# Swapping side chains in a nanobody against a hemerythrin-like protein

The target was a hemerythrin-like metal-binding protein from Desulfuromonadales. The site lay on its helices, where charged side chains mixed with polar and hydrophobic ones, and the binder was a 113-residue nanobody.

Target sequence: MSLMEWDGTYSIGIKELDDHHQHLFMLINRAFDGYNRGMGDAAVKKLLDELLEYATYHFSAEEMRMGEDAYPGIEEHYRQHKLFVNKVAELMELYKAVGSSILTSTLMFMNTWLTRHILQHDREYARYCLEQPTAPKRPTATA

Starting design: DVQLVESGGGLVQPGGSLRLSCAASESIFSSNAMAWYRQGPGEQRELVAVIGRGGQTLYADSVKGRFTISRDNAKNMVYLLMSNLRPEDTAVYYCNRLYGDPWGQGTQVTVSS

Computed backbone of the complex, before any changes:
Amino acid sequence: MSLMEWDGTYSIGIKELDDHHQHLFMLINRAFDGYNRGMGDAAVKKLLDELLEYATYHFSAEEMRMGEDAYPGIEEHYRQHKLFVNKVAELMELYKAVGSSILTSTLMFMNTWLTRHILQHDREYARYCLEQPTAPKRPTATA
Amino acid sequence: DVQLVESGGGLVQPGGSLRLSCAASESIFSSNAMAWYRQGPGEQRELVAVIGRGGQTLYADSVKGRFTISRDNAKNMVYLLMSNLRPEDTAVYYCNRLYGDPWGQGTQVTVSS
């Protein structure tokens, strides 16, 4: 049984981002399953590193799309993404001093944060994309 | 100290090409995705291209097909090959790890006839 199972209620309606979110859910579930099955700390840490790497890939793609759409919320998204990445890196660095309990804390932080971000903030962006004015396209006339 | 040194900028005609280079300290480079950003006059810095530790890439739509990011892990170098340059590509270009601080001085690219 997975920690978080993807279904249509998580879709925001943007295929590229929905594909990323599904992959994030899969990575979270692999890390959770590995922890529960008693995989060694090195294997769990590797799964968390993979999850972080994919999350930063997803954030980059999201920010590029928001920039192209002139989304007003892009600065807040960037700030939140930066705080998440730096917090996870900090927690993973503490592993060297604290030991295996930090891996569990890191996984739970990542799961909670990513789930909330997708269901609230990414959905807000998708709503902005759908609510764009129906006015004719605005040609950029250059002289 | 953190060392990010961008170079390779200059004045070029529309349609021209430039290759930017970024020397990064090993501590910045070896464990991180690296990126190029640019900042035009009076604009905020924007993400242009990303290259992961394993070489996977991501590009902004505005540069897709014209710019190529690459990395040389043995030399701790990141490159941005810019082709078919346009006036709107005029900016100071910066490299960094994703979500990194601090920043280098950048390198100026000016596309003008």

All structures and binding effects were computed rather than measured, and they may be mistaken. Numbering ran sequentially along each chain, without an antibody scheme.

At the start, the binder's CDR2 loop lay along the target helix running from Asp49 to Met64, while CDR3 reached across to the stretch from Tyr78 to Val85. In the binder's framework, Leu47 touched target Ser60 and Met64, and Asp61 touched target Glu68. Each trial was made on the best design so far, initially this one.

## Trial 1: p.Tyr99Arg

Binder Tyr99, in CDR3, was swapped for arginine. The tyrosine had hydrogen-bonded to target Glu63 and nestled against it and Tyr78, His81, Lys82 and Val85. In predicted binding, the advantage went to the best design so far, by a wide margin.

The variant could not be placed on the target with confidence. Arginine could in principle have paired with Glu63, but its flexible, charged chain was probably a poor substitute for a flat ring, especially beside Lys82.

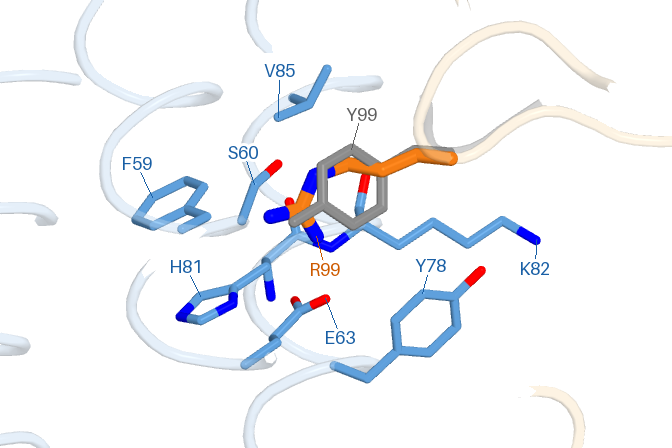
The p.Tyr99Arg variant laid onto the earlier pose, with the old side chain gray, the new one orange, and target residues including Glu63, Tyr78 and Lys82 blue. In every panel, a dashed line is a polar contact in that particular model; a bond that most other predictions lack is treated as absent in the text.

## Trial 2: p.Leu58Tyr

Binder Leu58, in CDR2, had rested against target Tyr57, Ser60, Ala61 and Met64. For this binder, swapping it for tyrosine was predicted to hinder binding, and leucine stayed.

The nanobody adopted a different pose, with its Tyr58 against target Leu94 and Ala97. The rigid ring may have been too bulky for the space that leucine had occupied.

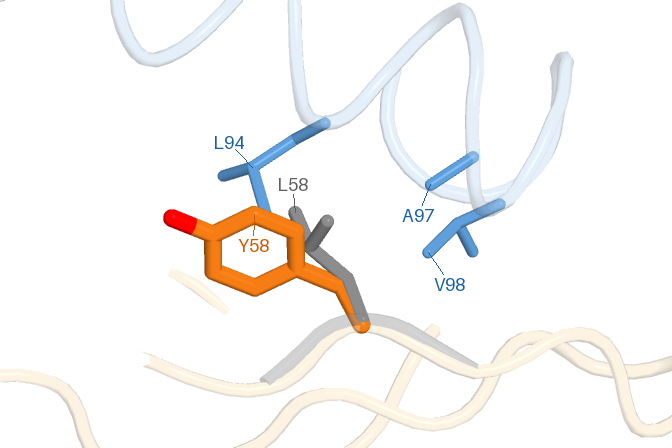
The p.Leu58Tyr swap near target Leu94, Ala97 and Val98, with the old binder laid onto the new pose.

## Trial 3: p.Tyr59Ser and p.Tyr99Trp

Binder Tyr59, in CDR2, had only grazed target Met64 and became serine. Binder Tyr99, seated between target Glu63 and the helix bearing His81, became tryptophan. The pair brought essentially no predicted change from the best design so far and was not carried forward.

Ser59 likewise only brushed Met64. Trp99 kept the tyrosine's contacts, including a hydrogen bond to Glu63, and added target Thr56 and Phe59. Like tyrosine, tryptophan offered an aromatic face and a hydrogen-bond donor, which probably explained the tolerance, although neither swap was tested alone.

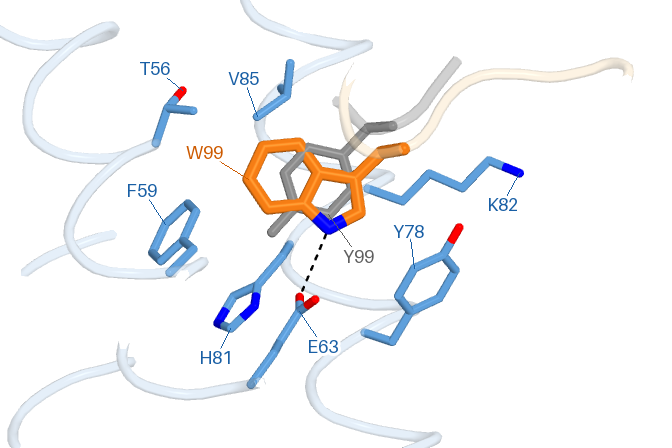
The p.Tyr99Trp swap among target Thr56, Phe59, Glu63, Tyr78 and His81.

## Trial 4: p.Tyr99Met

Methionine replaced binder Tyr99, whose ring had lain against target Tyr78, His81, Lys82 and Val85. Following this swap, the binder was expected to bind far more weakly, so tyrosine was retained.

No reliable pose emerged. Methionine supplied hydrophobic surface but neither a ring nor a donor for target Glu63, suggesting that a greasy chain was not enough.

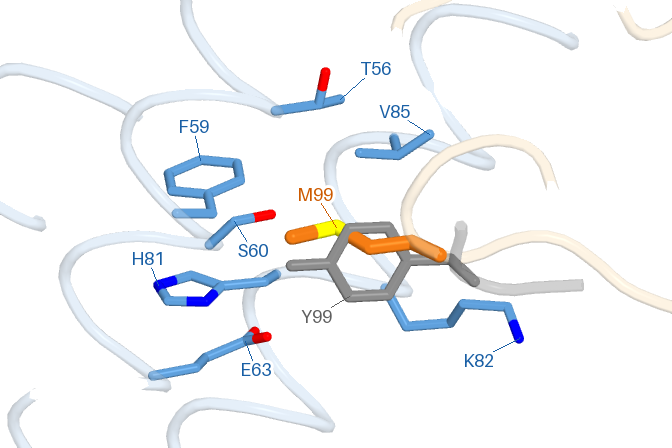
The p.Tyr99Met swap with target Phe59, Glu63, His81, Lys82 and Val85.

## Trial 5: p.Arg53Glu

Binder Arg53, in CDR2, had formed a salt bridge with target Asp49 and was swapped for glutamate. According to the model, this likely diminished binding, and the swap was dropped.

The glutamate found no lasting partner on the target. Reversing the charge removed the salt bridge and probably introduced repulsion from target Asp49 and Glu53.

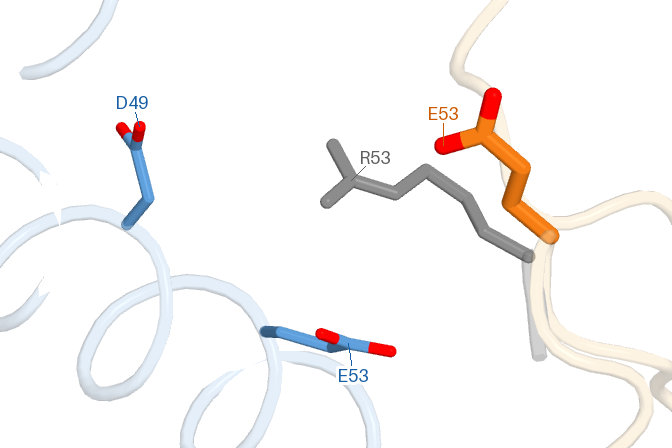
The binder's p.Arg53Glu swap beside target Asp49 and Glu53.

## Trial 6: p.Tyr99Ile

Isoleucine took the place of binder Tyr99, the hydrogen-bond partner of target Glu63 and a neighbor of His81 and Val85. Set against this variant, the best design so far held a large advantage in computed binding and was kept.

The variant's position on the target remained uncertain. Short, branched and nonpolar, isoleucine presumably could not span the space that the ring had filled.

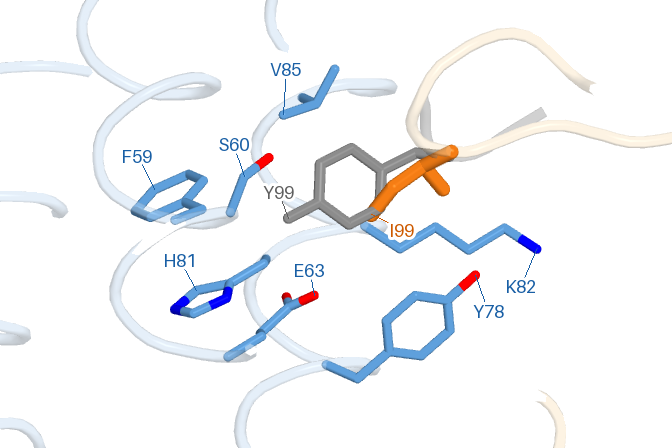
The p.Tyr99Ile variant laid onto the earlier pose, with target Glu63, Tyr78, His81 and Val85.

## Trial 7: p.Tyr99Gln

Binder Tyr99, which had bridged target Glu63 and the surface around Tyr78, became glutamine. For this binder, the swap was predicted to hinder binding severely, and it was set aside.

The prediction gave no dependable arrangement of the two proteins. Glutamine could donate a hydrogen bond, so a donor without the ring's shape and reach seemed insufficient.

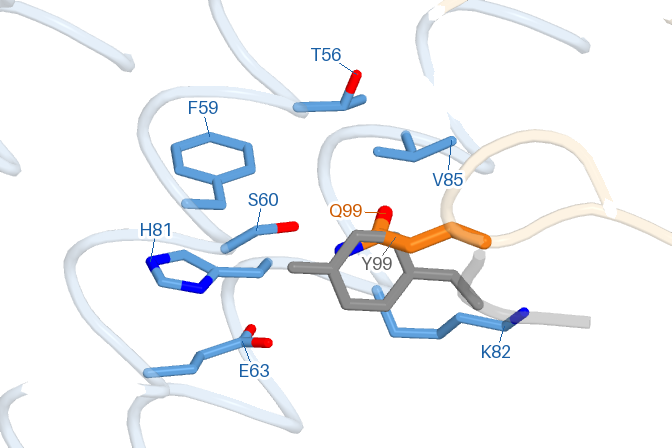
The p.Tyr99Gln swap with target Phe59, Glu63, His81 and Lys82.

## Trial 8: p.Tyr99Leu

Leucine was substituted for binder Tyr99, which had touched target Glu63, Tyr78, His81, Lys82 and Val85. After the swap, modelled binding was much weaker, and the starting design remained the best design so far.

Again the binder had no convincing placement. Leucine branched farther from the backbone than isoleucine yet fared similarly, which pointed to the missing ring and donor as the likelier cause.

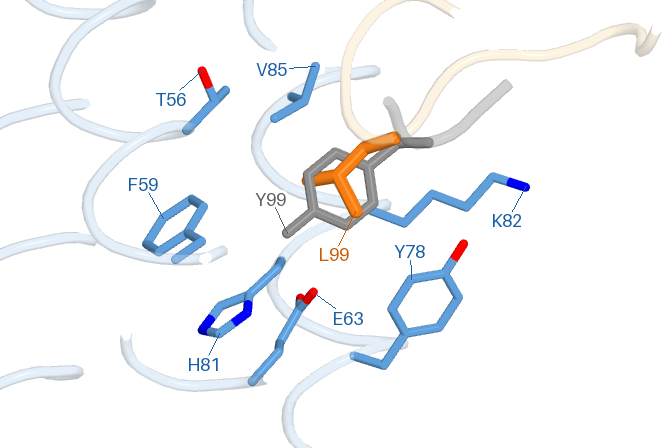
The p.Tyr99Leu swap with target Glu63, Tyr78, His81 and Val85.

## Trial 9: p.Leu58Arg

Binder Leu58, lying against target Tyr57, Ser60, Ala61 and Met64, became arginine. The model indicated that this likely enhanced binding, and the variant became the best design so far.

Arg58 still touched Tyr57, Ala61 and Met64 and formed a salt bridge with target Glu16, although it also approached the positive target Arg65. Elsewhere, binder Gln56, Leu98 and Tyr99 gained contact with target Tyr57, Ser60 and Thr56, respectively. Unlike the tyrosine tried here, arginine could probably lie along the helix much as leucine had, while extending its charged tip to an acidic partner.

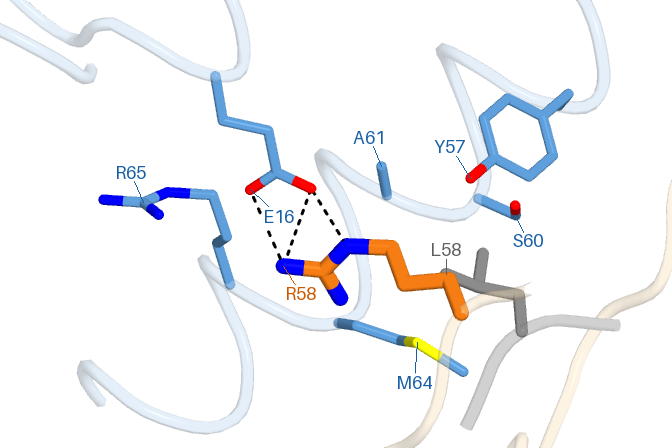
The p.Leu58Arg swap with target Glu16, Tyr57, Ala61, Met64 and Arg65.

## Trial 10: p.Gly52Phe and p.Leu98Arg

Binder Gly52, in CDR2, had scarcely reached target Glu53 and became phenylalanine. Binder Leu98, in CDR3, had leaned on target Thr56 and Ser60 and became arginine. Against the best design so far, the predicted advantage went to the variant, and both swaps were carried forward.

The pose shifted. Phe52 settled against target Thr56 and Tyr57, while Arg98 kept Thr56, hydrogen-bonded to Ser60 and formed a salt bridge with Glu63. Binder Arg53 gained a salt bridge with target Glu53, and binder Tyr99 gained a backbone hydrogen bond to target Asn86 while leaving Thr56. Binder Arg58 moved away from target Tyr57 and Arg65. Added packing and better charge pairing were both plausible causes, and neither swap could be credited alone.

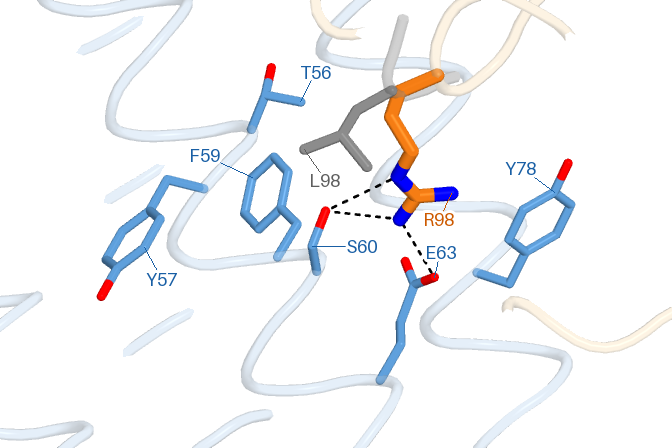
The p.Leu98Arg swap with target Thr56, Ser60 and Glu63.

## Trial 11: p.Tyr59Lys and p.Tyr99Gly

Binder Tyr59, at the edge of target Met64, became lysine, and binder Tyr99 became glycine. By now Tyr99 had been touching target Phe59 as well as its original neighbors, with hydrogen bonds to Glu63 and Asn86. The computed result was a large regression from the best design so far, and neither swap was kept.

The pose moved, Lys59 stayed peripheral, and Gly99 made only glancing contact with target Lys82. Emptying the tyrosine's pocket seemed the likelier cause, though the lysine's effect was not separated.

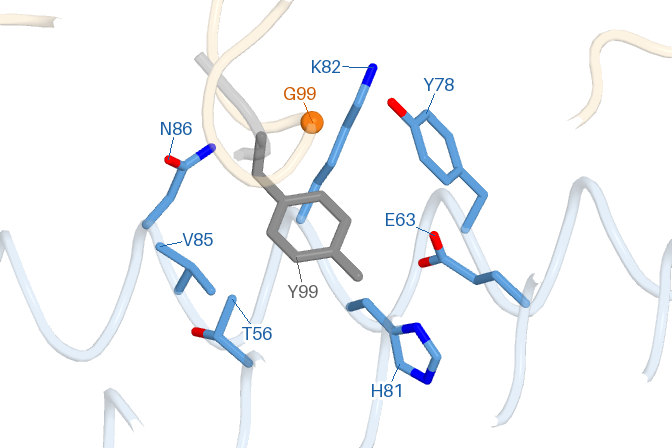
The p.Tyr99Gly swap with target Glu63, Tyr78, Lys82 and Asn86.

## Trial 12: p.Arg53Ser and p.Arg98Leu

Binder Arg53, which had held target Glu53 through a salt bridge and a backbone hydrogen bond, became serine. Binder Arg98, the partner of target Thr56, Ser60 and Glu63, reverted to leucine. Following these swaps, the binder was expected to bind more weakly, so both arginines stayed.

Ser53 hardly met Glu53, Leu98 retained only Thr56, and binder Tyr99 lost its bond to target Asn86. Removing positive charges from this acidic surface probably accounted for the decline, in unknown shares.

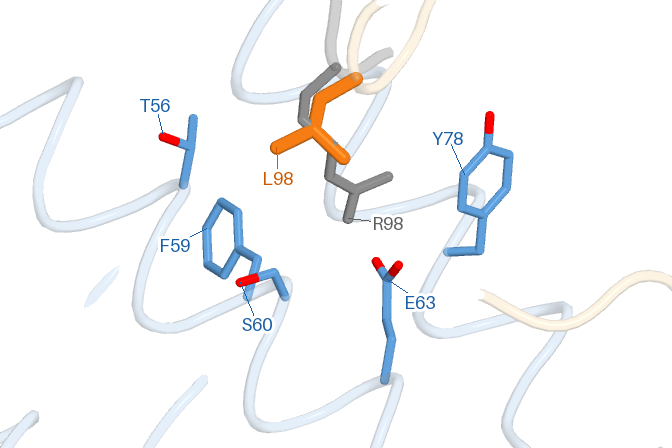
The p.Arg98Leu swap with target Thr56, Ser60 and Glu63.

## Trial 13: p.Phe52Ser and p.Arg53His

Binder Phe52, which had covered target Thr56 and Tyr57, became serine, and binder Arg53, paired with target Glu53, became histidine. By the model's account, these swaps likely diminished binding, and they were discarded.

Ser52 touched only Tyr57. His53 kept the backbone hydrogen bond and lay against Glu53 without a salt bridge. Binder Val50 and Arg98 gained packing against target Ser60, but binder Arg58 neared target Arg65 again, and binder Tyr99 lost its bond to target Asn86. Reduced bulk at position 52, poorer charge pairing, or both could have been responsible.

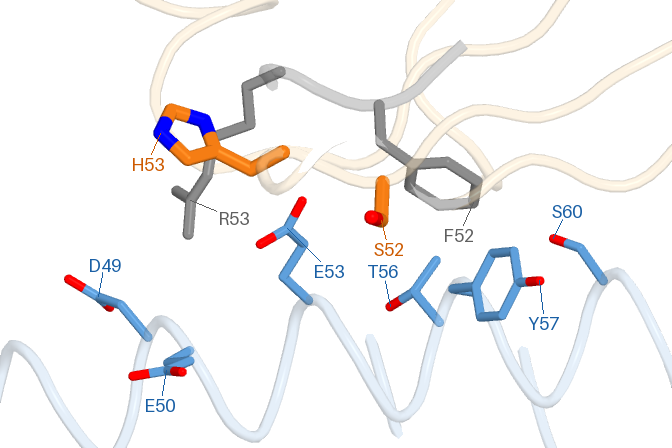
The p.Phe52Ser and p.Arg53His swaps with target Asp49, Glu53, Thr56 and Tyr57.

## Trial 14: p.Gln56Trp and p.Tyr99His

Binder Gln56, in CDR2, had been skimming target Tyr57 and became tryptophan. Binder Tyr99, lodged among target Phe59, Glu63, Tyr78 and His81, became histidine. In the predicted comparison, the advantage lay with the best design so far, which stood unchanged.

Trp56 lay against target Glu53 and Tyr57. His99 preserved most of the tyrosine's packing and the hydrogen bond to Glu63, but not the bond to target Asn86. Binder Asn32 and Arg98 gained packing against target Glu53 and Ser60, respectively, while binder Arg53 lost its backbone hydrogen bond. The smaller ring may have filled the pocket less well, or the tryptophan may have disturbed CDR2.

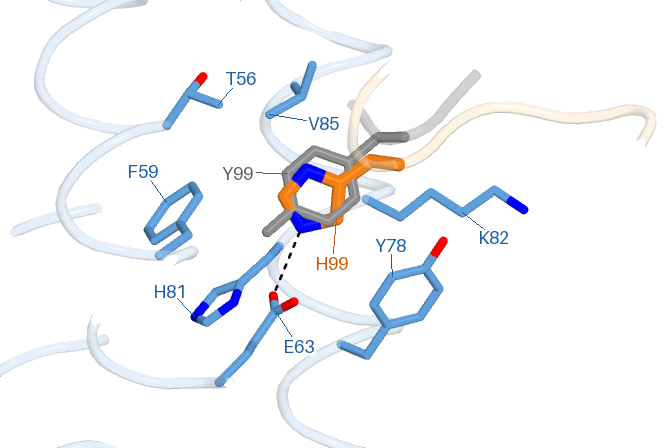
The p.Tyr99His swap with target Phe59, Glu63, Tyr78 and His81.

## Trial 15: p.Arg97Lys and p.Tyr99Ile

Binder Arg97, in CDR3, had hydrogen-bonded to target Asn86 and became lysine. Binder Tyr99, bonded to target Glu63 and Asn86, became isoleucine. For this binder, the pair was predicted to hinder binding greatly and was not adopted.

In a shifted pose, Lys97 had no stable contact, Ile99 touched only target His81, Lys82 and Val85, and binder Arg53 lost its salt bridge to target Glu53. Isoleucine alone had been very costly in the starting design, so it probably contributed here, while the lysine's share remained unknown.

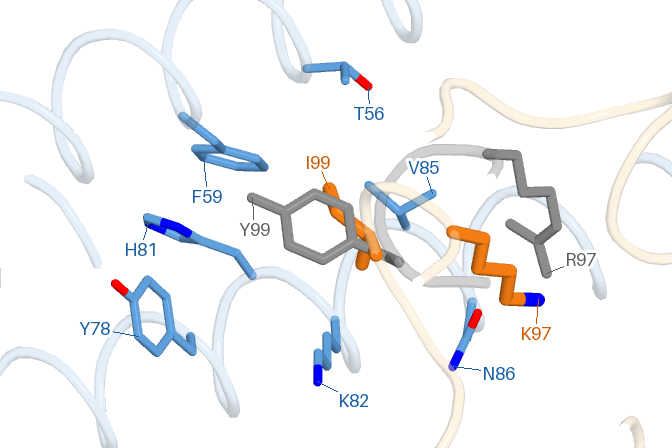
The p.Tyr99Ile and p.Arg97Lys swaps with target His81, Lys82, Val85 and Asn86.

## The final design: p.Gly52Phe, p.Leu58Arg and p.Leu98Arg

The overall best design came from trial 10. Its predicted binding was far better than that of the starting design, and its interface was modelled with confidence.

Final sequence: DVQLVESGGGLVQPGGSLRLSCAASESIFSSNAMAWYRQGPGEQRELVAVIFRGGQTRYADSVKGRFTISRDNAKNMVYLLMSNLRPEDTAVYYCNRRYGDPWGQGTQVTVSS

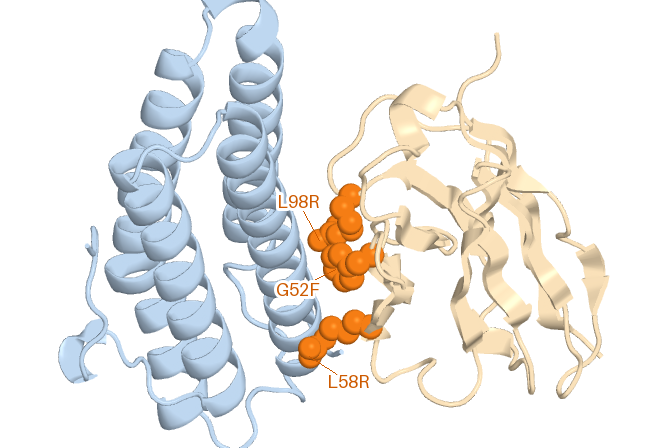
The whole final complex, with the target pale blue, the binder pale orange, and the side chains that differ from the start as orange spheres.

## What this target wanted from a binder

The predictions favored a large aromatic side chain with a hydrogen-bond donor at binder position 99, reaching target Glu63 from among Phe59, Tyr78, His81, Lys82 and Val85. Tyrosine served, and tryptophan appeared tolerated. Histidine fell short in a paired trial, and every variant without a ring there fared far worse.

Around that anchor, they favored positive charges facing the target's acids: binder Arg58 with Glu16, Arg53 with Glu53, and Arg98 with Glu63. Binder Phe52 added a ring against target Thr56 and Tyr57. Single swaps supported the arginines at 53 and 58, whereas Phe52 and Arg98 were judged only in pairs. Binder Leu47, Asp61, Arg97 and Asp101 completed the interface, the last through a salt bridge with target Lys82, but none was tested alone.

The predictions argued against an acid at binder position 53, a bulky tyrosine at 58, and any trade of the ring at 99, even for a positive charge.